User: The target is a NUDIX hydrolase from Rhizobiaceae, and the chain shown may be only one domain of it. NUDIX enzymes typically cleave nucleoside diphosphates linked to some other group.
Target sequence: MPKQTRTYLGRLASATEQLFRGEAIEQFAAICYRKFGDNAVQVLLITSRESGRWIVPKGWPIAKLAPHQVAEREAWEEAGVKGKAKKRPFGFYTYIKTRADGERVPSIVQVHLLEAREIDENFPEQKQRSSQWLPPLEAAVFVREPELKSLLGKVERTVLKPPKV
The binder is a minibinder of 88 residues.
Starting binder sequence: SEEIRRLKRKSSMLATFVMDLKEKVEEMEEALGGGVEILPQDELKAAEDLLKEIKKSEDLEEIRRMLKDAFEKVRELIRIAMEAEAAM

Here is the predicted structure of the unmutated complex.
């Protein structure tokens, strides 16, 4: 069984069961990106307030907001990014969240792409987090979650049209 | 309605998992040279249709039944994809 949890399909199967049984918390995230002409893309990473690890903006479900609207809200609150998130999910990743009491809980994070239209240094969590903009493959080195590394690896080809051959 | 909202959130995330499954399976089919359909298309469609109907429903028992059925179908679809991957 260890090989199943190492594969993408194995992790998808595990996440499906955790979701069905109510064993995982559910969150929504933004991969915020910006384009430089037709050839270059950067994505945003921020530090987690709890662990200092590099992550993407994410948060809990918010009543009366659709998932992509939660991603937009969190991008603003945590990173000072304003932009439009795509309604269609980009994918998901999982991680183990350690609560204040030390309890370890699986988390399923649904991810939406968000094109940054404005970046403002004056935002709610400005004093609590560091941030950096990186090419997507470099960003993938900094995050720990395998599925998030994979999603970051897809960003460039998703947001830049390939040239006609 | 809090319970309906919770179940619809689960349904939305399950729909994301179906999208990811389809993407992964398409990569596998391409690696096999194309012309192969790994997933039974009728069962895939049935799962997708259930998830669409859950979005429209406001009947808690109907949502519970449809969501349980959708999970069972998705579990089987993932199992089929995993067996195909193992054979590669």
């Amino acid at each position: 069984m260890p090989k199943q949890t190492r594969t993408y399909l194995g992790r998808l199967a595990s996440a499906t069961e955790q979701l069905f049984r109510g064993e995982a918390i559910e969150q929504f995230a933004a991969i915020c990106y910006r384009k430089f002409g037709d050839n270059a893309v950067q994505v945003l990473l921020i530090t987690s307030r709890e662990s200092g690890r590099w992550i993407v903006p994410k948060g809990w479900p918010i009543a009366k907001l659709a998932p992509h609207q939660v991603a937009e809200r969190e991008a603003w609150e945590e990173a000072g990014v304003k932009g439009k998130a795509k309604k269609r999910p980009f994918g998901f990743y999982t991680y183990i969240k350690t609560r204040a009491d030390g309890e370890r809980v699986p988390s399923i994070v649904q991810v939406h792409l968000l094109e940054a239209r404005e970046i403002d240094e004056n935002f709610p969590e400005q004093k609590q987090r560091s941030s950096q903009w990186l090419p997507p493959l470099e960003a993938a080195v900094f995050v720990r979650e395998p599925e998030l590394k994979s999603l970051l690896g897809k960003v460039e080809r998703t947001v830049l049209k390939p040239p006609k051959v | 309605s809090e319970e309906i909202r919770r179940l619809k959130r689960k349904s939305s995330m399950l729909a994301t998992f179906v999208m990811d499954l389809k993407e992964k399976v398409e990569e596998m089919e391409e690696a096999l040279g194309g012309g192969v359909e790994i997933l039974p298309q009728d069962e895939l469609k049935a799962a997708e249709d259930l998830l669409k109907e859950i979005k429209k429903s406001e009947d808690l028992e109907e949502i519970r039944r449809m969501l349980k059925d959708a999970f069972e179908k998705v579990r089987e679809l993932i199992r089929i994809a995993m067996e195909a991957e193992a054979a590669m």
Where on the target does it sit, and what does the surface offer?

Advisor: It sits on a mostly greasy patch. The target's helical residues L9, L12, A13, A15, L19 and F20 supply much of it, and strand residues F28, F92 and I108 add more. Polar and charged groups are dotted around: the target's E17, E26, Q110 and K154. The binder meets this with helix 1 and helix 3. F17 in helix 1 goes deepest into the greasy part, touching L12, A15, T16, L19, F92 and I108, while R75 in helix 3 pairs with E17. Structures and effects here are all expected from a prediction model, not measured, and real binding may differ.

User: Start with S12E + T16V, both in helix 1. In the starting design, S12 only grazes the target's Q110. T16 lies against P89 and G91 and hydrogen-bonds to Q110. Tighter or looser binding after this pair?

Advisor: Tighter, by prediction, so this mutant becomes the current lead. E12 now rests against Q110. V16 gives up the hydrogen bond but touches F92 and Q110 as well as P89 and G91. A greasy valine probably suits the proline and phenylalanine, though the two changes came together and can't be credited separately.

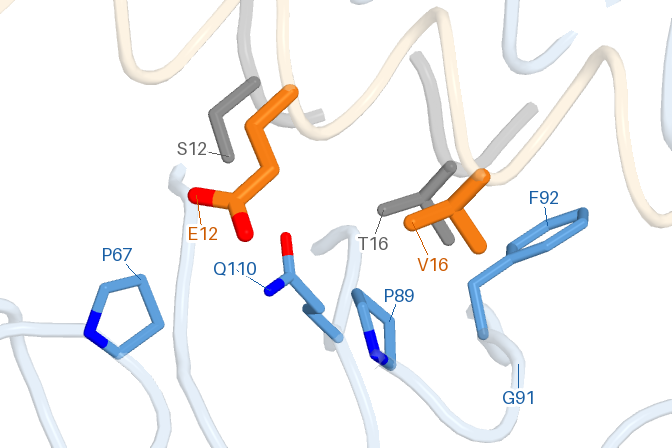
S12E + T16V near target residues P89, G91, F92 and Q110, with the old side chains in gray, the new ones in orange and the target's residues in blue. These views use one predicted model apiece and draw its polar contacts as dashes; the text follows the consensus of the predictions, so the two can differ.

User: Now E12K on that lead. E12 lies against the target's Q110. Would this change likely compromise the hold of the binder on the target?

Advisor: Yes, the model expects a weaker hold, and the current lead stays. K12 has no steady contact with the target, although the binder's R9 gains a salt bridge with the target's E26. Charge may be the problem: the target's R88 belongs to this site, and a second positive group could be unwelcome.

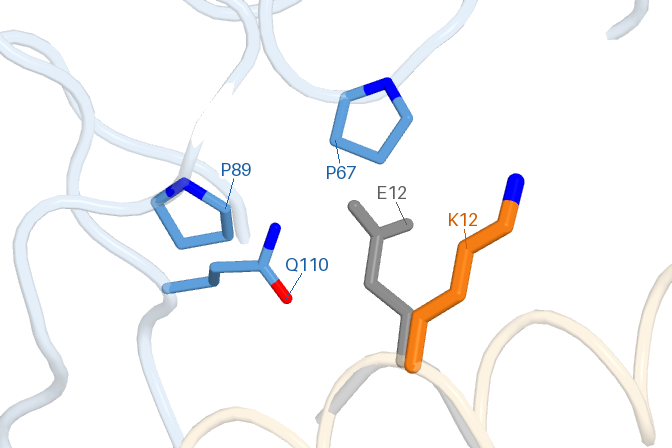
E12K near target residues P89 and Q110.

User: What about E12Y + K68Y? E12 touches Q110, and K68, in helix 3, has only a marginal contact with the target's F20. Quick sanity check: gain, loss, or wash?

Advisor: Loss, and a large one in the predictions. The current lead stays. Y12 keeps only a faint contact with Q110, while Y68 does settle against F20. Other contacts go: M13 leaves E26, and V16 leaves Q110. Bulky tyrosine may fit poorly at position 12, but this mutant can't say which change does the harm.

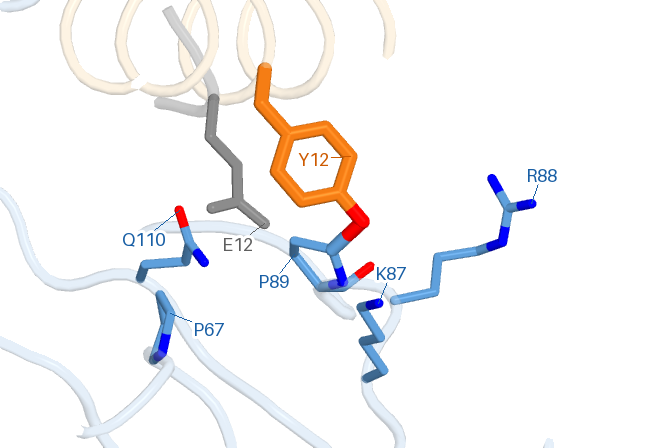
E12Y + K68Y, seen at position 12 near target residues R88, P89 and Q110.

User: Next, F17L + K24N in helix 1. F17 touches L12, A15, T16, L19, F92 and I108 on the target, and K24 touches L9. Does the pair leave binding intact?

Advisor: No, it is predicted to impair binding badly, so the lead is unchanged. L17 reaches only A15, T16 and F92. N24 touches Y8 and L9, so its own contacts don't shrink. The smaller side chain at 17 is a plausible cause, but K24N can't be cleared while the two travel together.

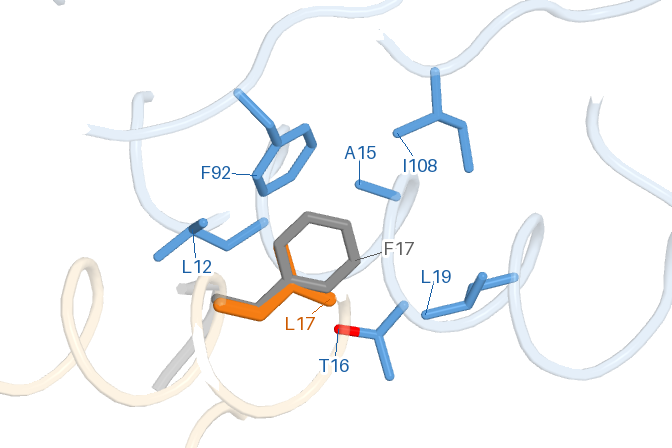
F17L + K24N, seen at position 17 near target residues L12, A15, T16, L19, F92 and I108.

User: L21Y, then. L21 sits further along helix 1, against the target's L12. Give a verdict: tighter, looser, or same binding?

Advisor: Same, as far as the model can tell, and the lead carries on without it. Y21 makes only slight contact with L12. The likely reading is that this leucine contact contributes little, so weakening it costs little.

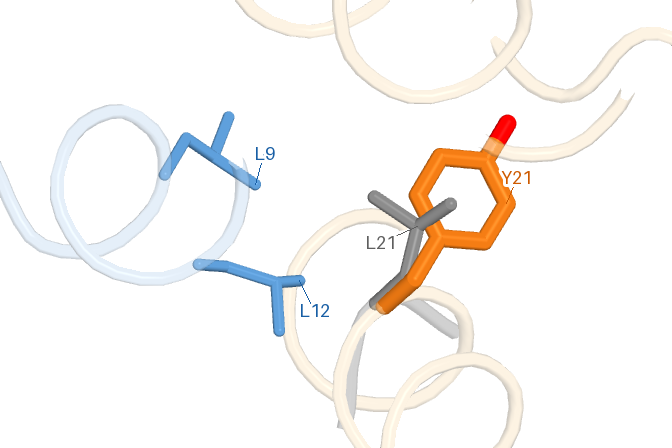
L21Y near target residues L9 and L12.

User: And K10M? K10's side chain hydrogen-bonds to the backbone of the target's L19. Gain, loss or no change?

Advisor: Loss, by prediction, and the change is dropped. M10 lies against L19 and F20, so it has greasy contact in plenty. What it can't do is replace lysine's hydrogen bond to the backbone, and that is probably what the mutant misses.

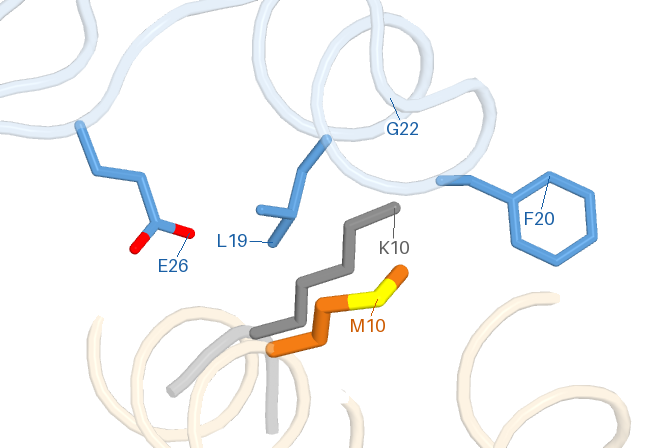
K10M near target residues L19, F20 and E26.

User: V16A goes back to a position that has already changed once. V16 touches P89, G91, F92 and Q110 on the target. Tighter or looser binding after it?

Advisor: Looser, and by a wide margin in the predictions. The lead keeps its valine. A16 holds on to P89 alone, losing G91, F92 and Q110. Alanine is probably just too small to fill the space, and as this is a single change, the predicted loss belongs to position 16.

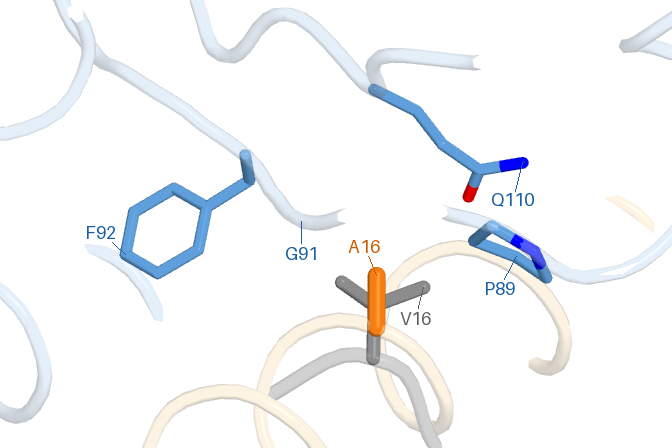
V16A near target residues P89, G91, F92 and Q110.

User: Back to position 12 with E12N. The glutamate still rests against Q110. Would asparagine likely compromise the hold of the binder on the target?

Advisor: Unlikely; the predicted hold stays about the same, and the lead is left as it was. N12 makes no steady contact with the target, so the touch on Q110 seems dispensable. Set beside E12K, this hints that a neutral side chain is tolerated here where a positive one is not.

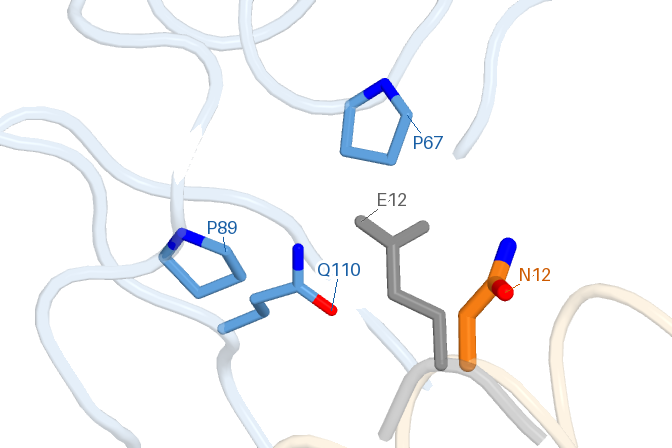
E12N near target residues P89 and Q110.

User: Over to helix 3 and E85D. E85, near the end of the binder, touches the target's L9. Quick sanity check: gain, loss, or wash?

Advisor: Gain, the model predicts, so E85D joins S12E and T16V in the current lead. D85 touches M1, R6 and L9, forms a salt bridge with R6, and its side chain hydrogen-bonds to R6's backbone. The acid is the same but shorter, and it probably pairs better with the positive R6 from there.

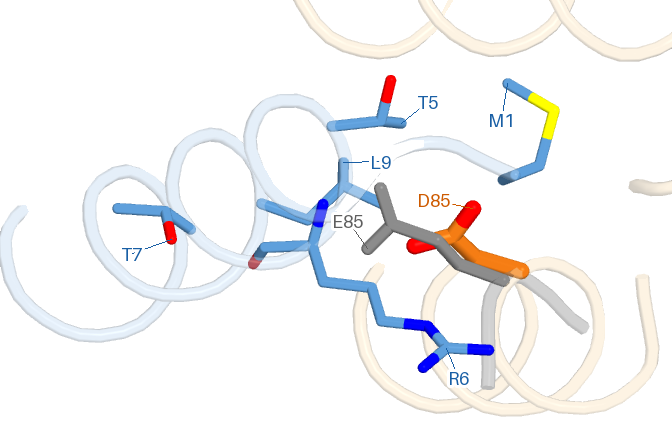
E85D near target residues M1, T5, R6 and L9.

User: K10E on this new lead. K10 still hydrogen-bonds to the backbone of L19 and also lies against that residue. Does the change leave binding intact?

Advisor: No, binding is predicted to be impaired, and lysine stays. E10 still touches L19, but the hydrogen bond is gone. That is the same loss seen with K10M, so the bond to the backbone again looks like the part that matters.

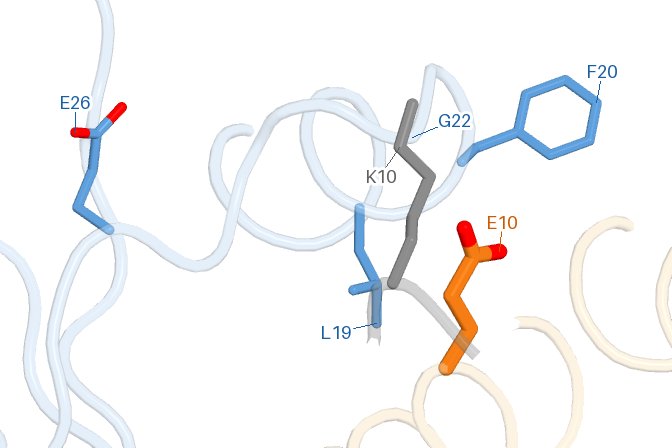
K10E near target residues L19, F20 and E26.

User: F17V now, with nothing alongside it. F17 has its full set of contacts: L12, A15, T16, L19, F92 and I108. Give a verdict: tighter, looser, or same binding?

Advisor: Looser, and by a lot in the predictions, so the lead holds. The binder even moves to a different placement on the target, where V17 touches only I96. Valine is much smaller than phenylalanine and has no ring, so it probably can't fill the greasy pocket that anchors helix 1.

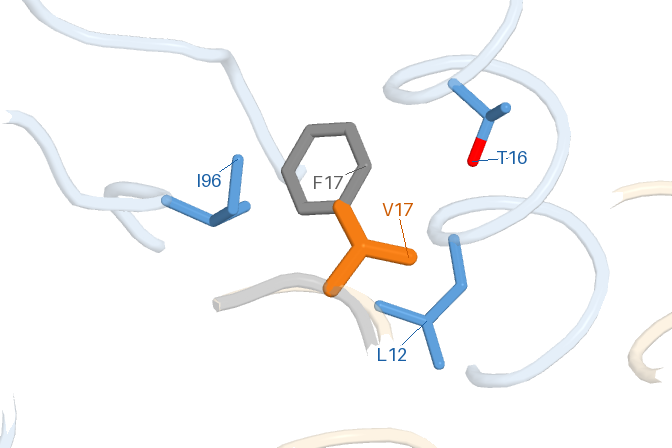
F17V, with the old binder laid onto the new placement, near target residues L12, T16 and I96.

User: K68D takes position 68 by itself. The lysine barely meets F20 on the target. Gain, loss or no change?

Advisor: No change worth noting is predicted, and the lead goes on with lysine. D68 has the same marginal contact with F20. Even reversing the charge does little, probably because this side chain sits at the margin of the interface.

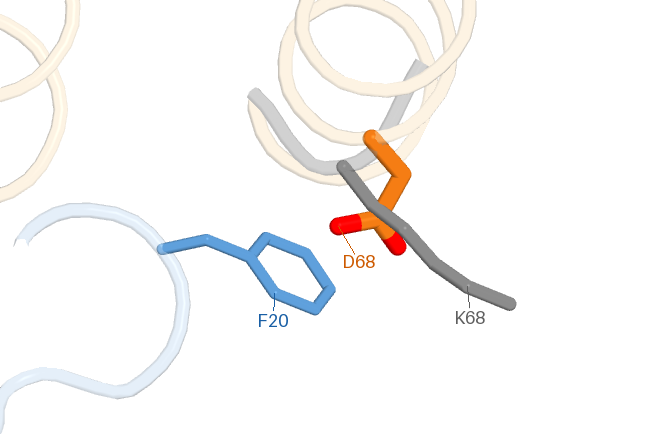
K68D near target residue F20.

User: D20S, in helix 1. D20 hydrogen-bonds to the target's Y8 and touches both Y8 and F92. Tighter or looser binding without the aspartate?

Advisor: Tighter, by prediction, so the lead now carries S12E, T16V, E85D and D20S. S20 keeps F92 but loses Y8 altogether, hydrogen bond included. R9 gains a hydrogen bond to Q110. The contacts at position 20 alone wouldn't suggest a gain; one possible reason is that a charged group was poorly placed beside greasy F92.

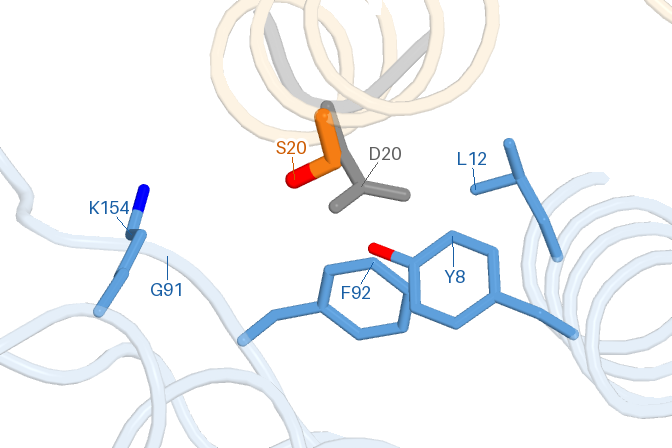
D20S near target residues Y8, L12 and F92.

User: L21I + D85W on that lead. L21 touches L12. D85 in this model touches only T5, no longer R6. Would the pair likely compromise the hold of the binder on the target?

Advisor: Unlikely; the hold is predicted to stay about the same, and neither change is kept. I21 still touches L12. W85 lies against T5 and R6 and hydrogen-bonds to the backbone of P2, while R9 loses its hydrogen bond to Q110. Those shifts may offset one another, but the pair can't show what each change does.

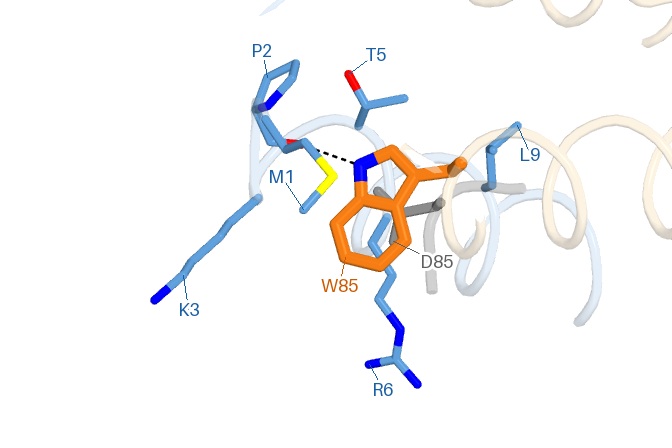
L21I + D85W, seen at position 85 near target residues P2, T5, R6 and L9.

User: M13T + F17L brings leucine back to position 17. M13 touches L19, E26, I108 and Q110, and F17 has the same contacts as before. Quick sanity check: gain, loss, or wash?

Advisor: Wash, in the predictions, and the lead keeps M13 and F17. T13 touches L19 and E26 and hydrogen-bonds to E26. L17 keeps L12, A15, T16 and F92. So leucine at 17 isn't always costly. The new hydrogen bond may compensate for lost greasy contact, but K24N is absent here and the lead has changed since F17L + K24N, so the difference remains open.

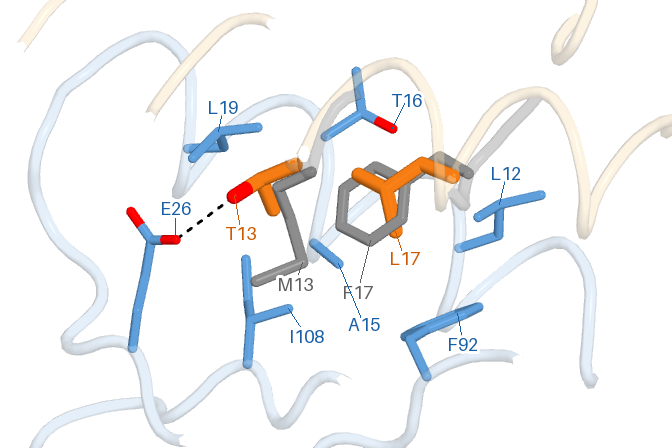
M13T + F17L near target residues L12, L19, E26, F92 and I108.

User: L21V, on the same lead. L21 again lies against L12. Does the change leave binding intact?

Advisor: Yes, essentially untouched in the predictions, so leucine stays by default. V21 only grazes L9 and L12. R9 loses its salt bridge with E26 and its hydrogen bond to Q110 in this model, yet the outcome hardly moves. The contacts don't explain why. Position 21 itself again looks tolerant.

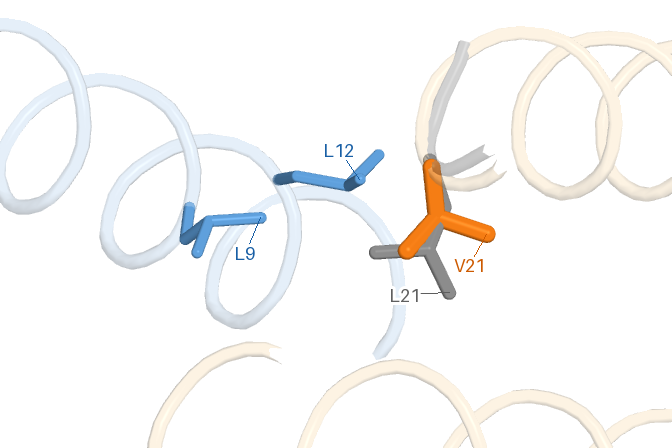
L21V near target residues L9 and L12.

User: Which design comes out best overall, then?

Advisor: The lead with S12E, T16V, E85D and D20S. It is predicted to bind far better than the starting design, and the model is confident about where it sits.
Final binder sequence: SEEIRRLKRKSEMLAVFVMSLKEKVEEMEEALGGGVEILPQDELKAAEDLLKEIKKSEDLEEIRRMLKDAFEKVRELIRIAMEADAAM

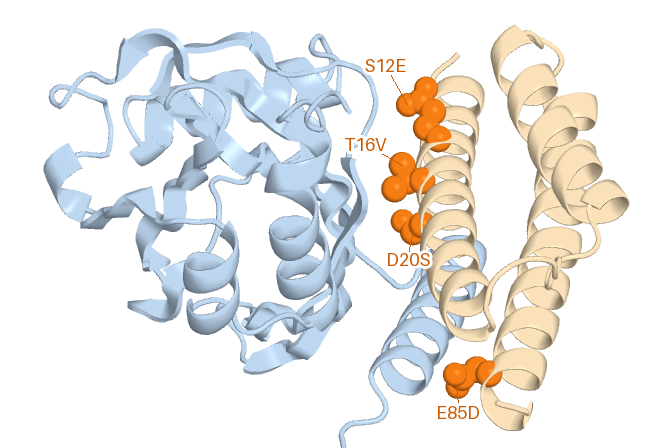
The whole final complex, with the target in pale blue, the binder in pale orange and the side chains that differ from the start as orange spheres.

User: What does this target want from a binder?

Advisor: The predictions favor a greasy helix 1 with a few well-placed polar groups. Position 17 wants a large side chain, and phenylalanine is the safest choice among L12, L19, F92 and I108. Valine is predicted to fail there, while leucine's record is mixed and always tied to another change. Position 16 wants valine's bulk against P89, G91 and F92; alanine is too small. Position 10 wants lysine, whose hydrogen bond to the backbone of L19 is missing in both weaker replacements.

At position 20, serine is favored over aspartate beside F92, though the reason is uncertain. At 85, aspartate is favored over glutamate, but its pairing with R6 doesn't persist in later models. Position 12 accepts glutamate or asparagine; avoid lysine, and be wary of tyrosine, which was seen only together with K68Y. Positions 21 and 68 are poor places to look for gains, since single changes there barely register.

Other contacts in the final model look sensible but were never tested by a change: R75 with E17, E23 with K154, and F71 against T16, L19 and F20. Keeping them is the cautious choice. Above all, the predictions warn against shrinking the side chains that fill the greasy patch.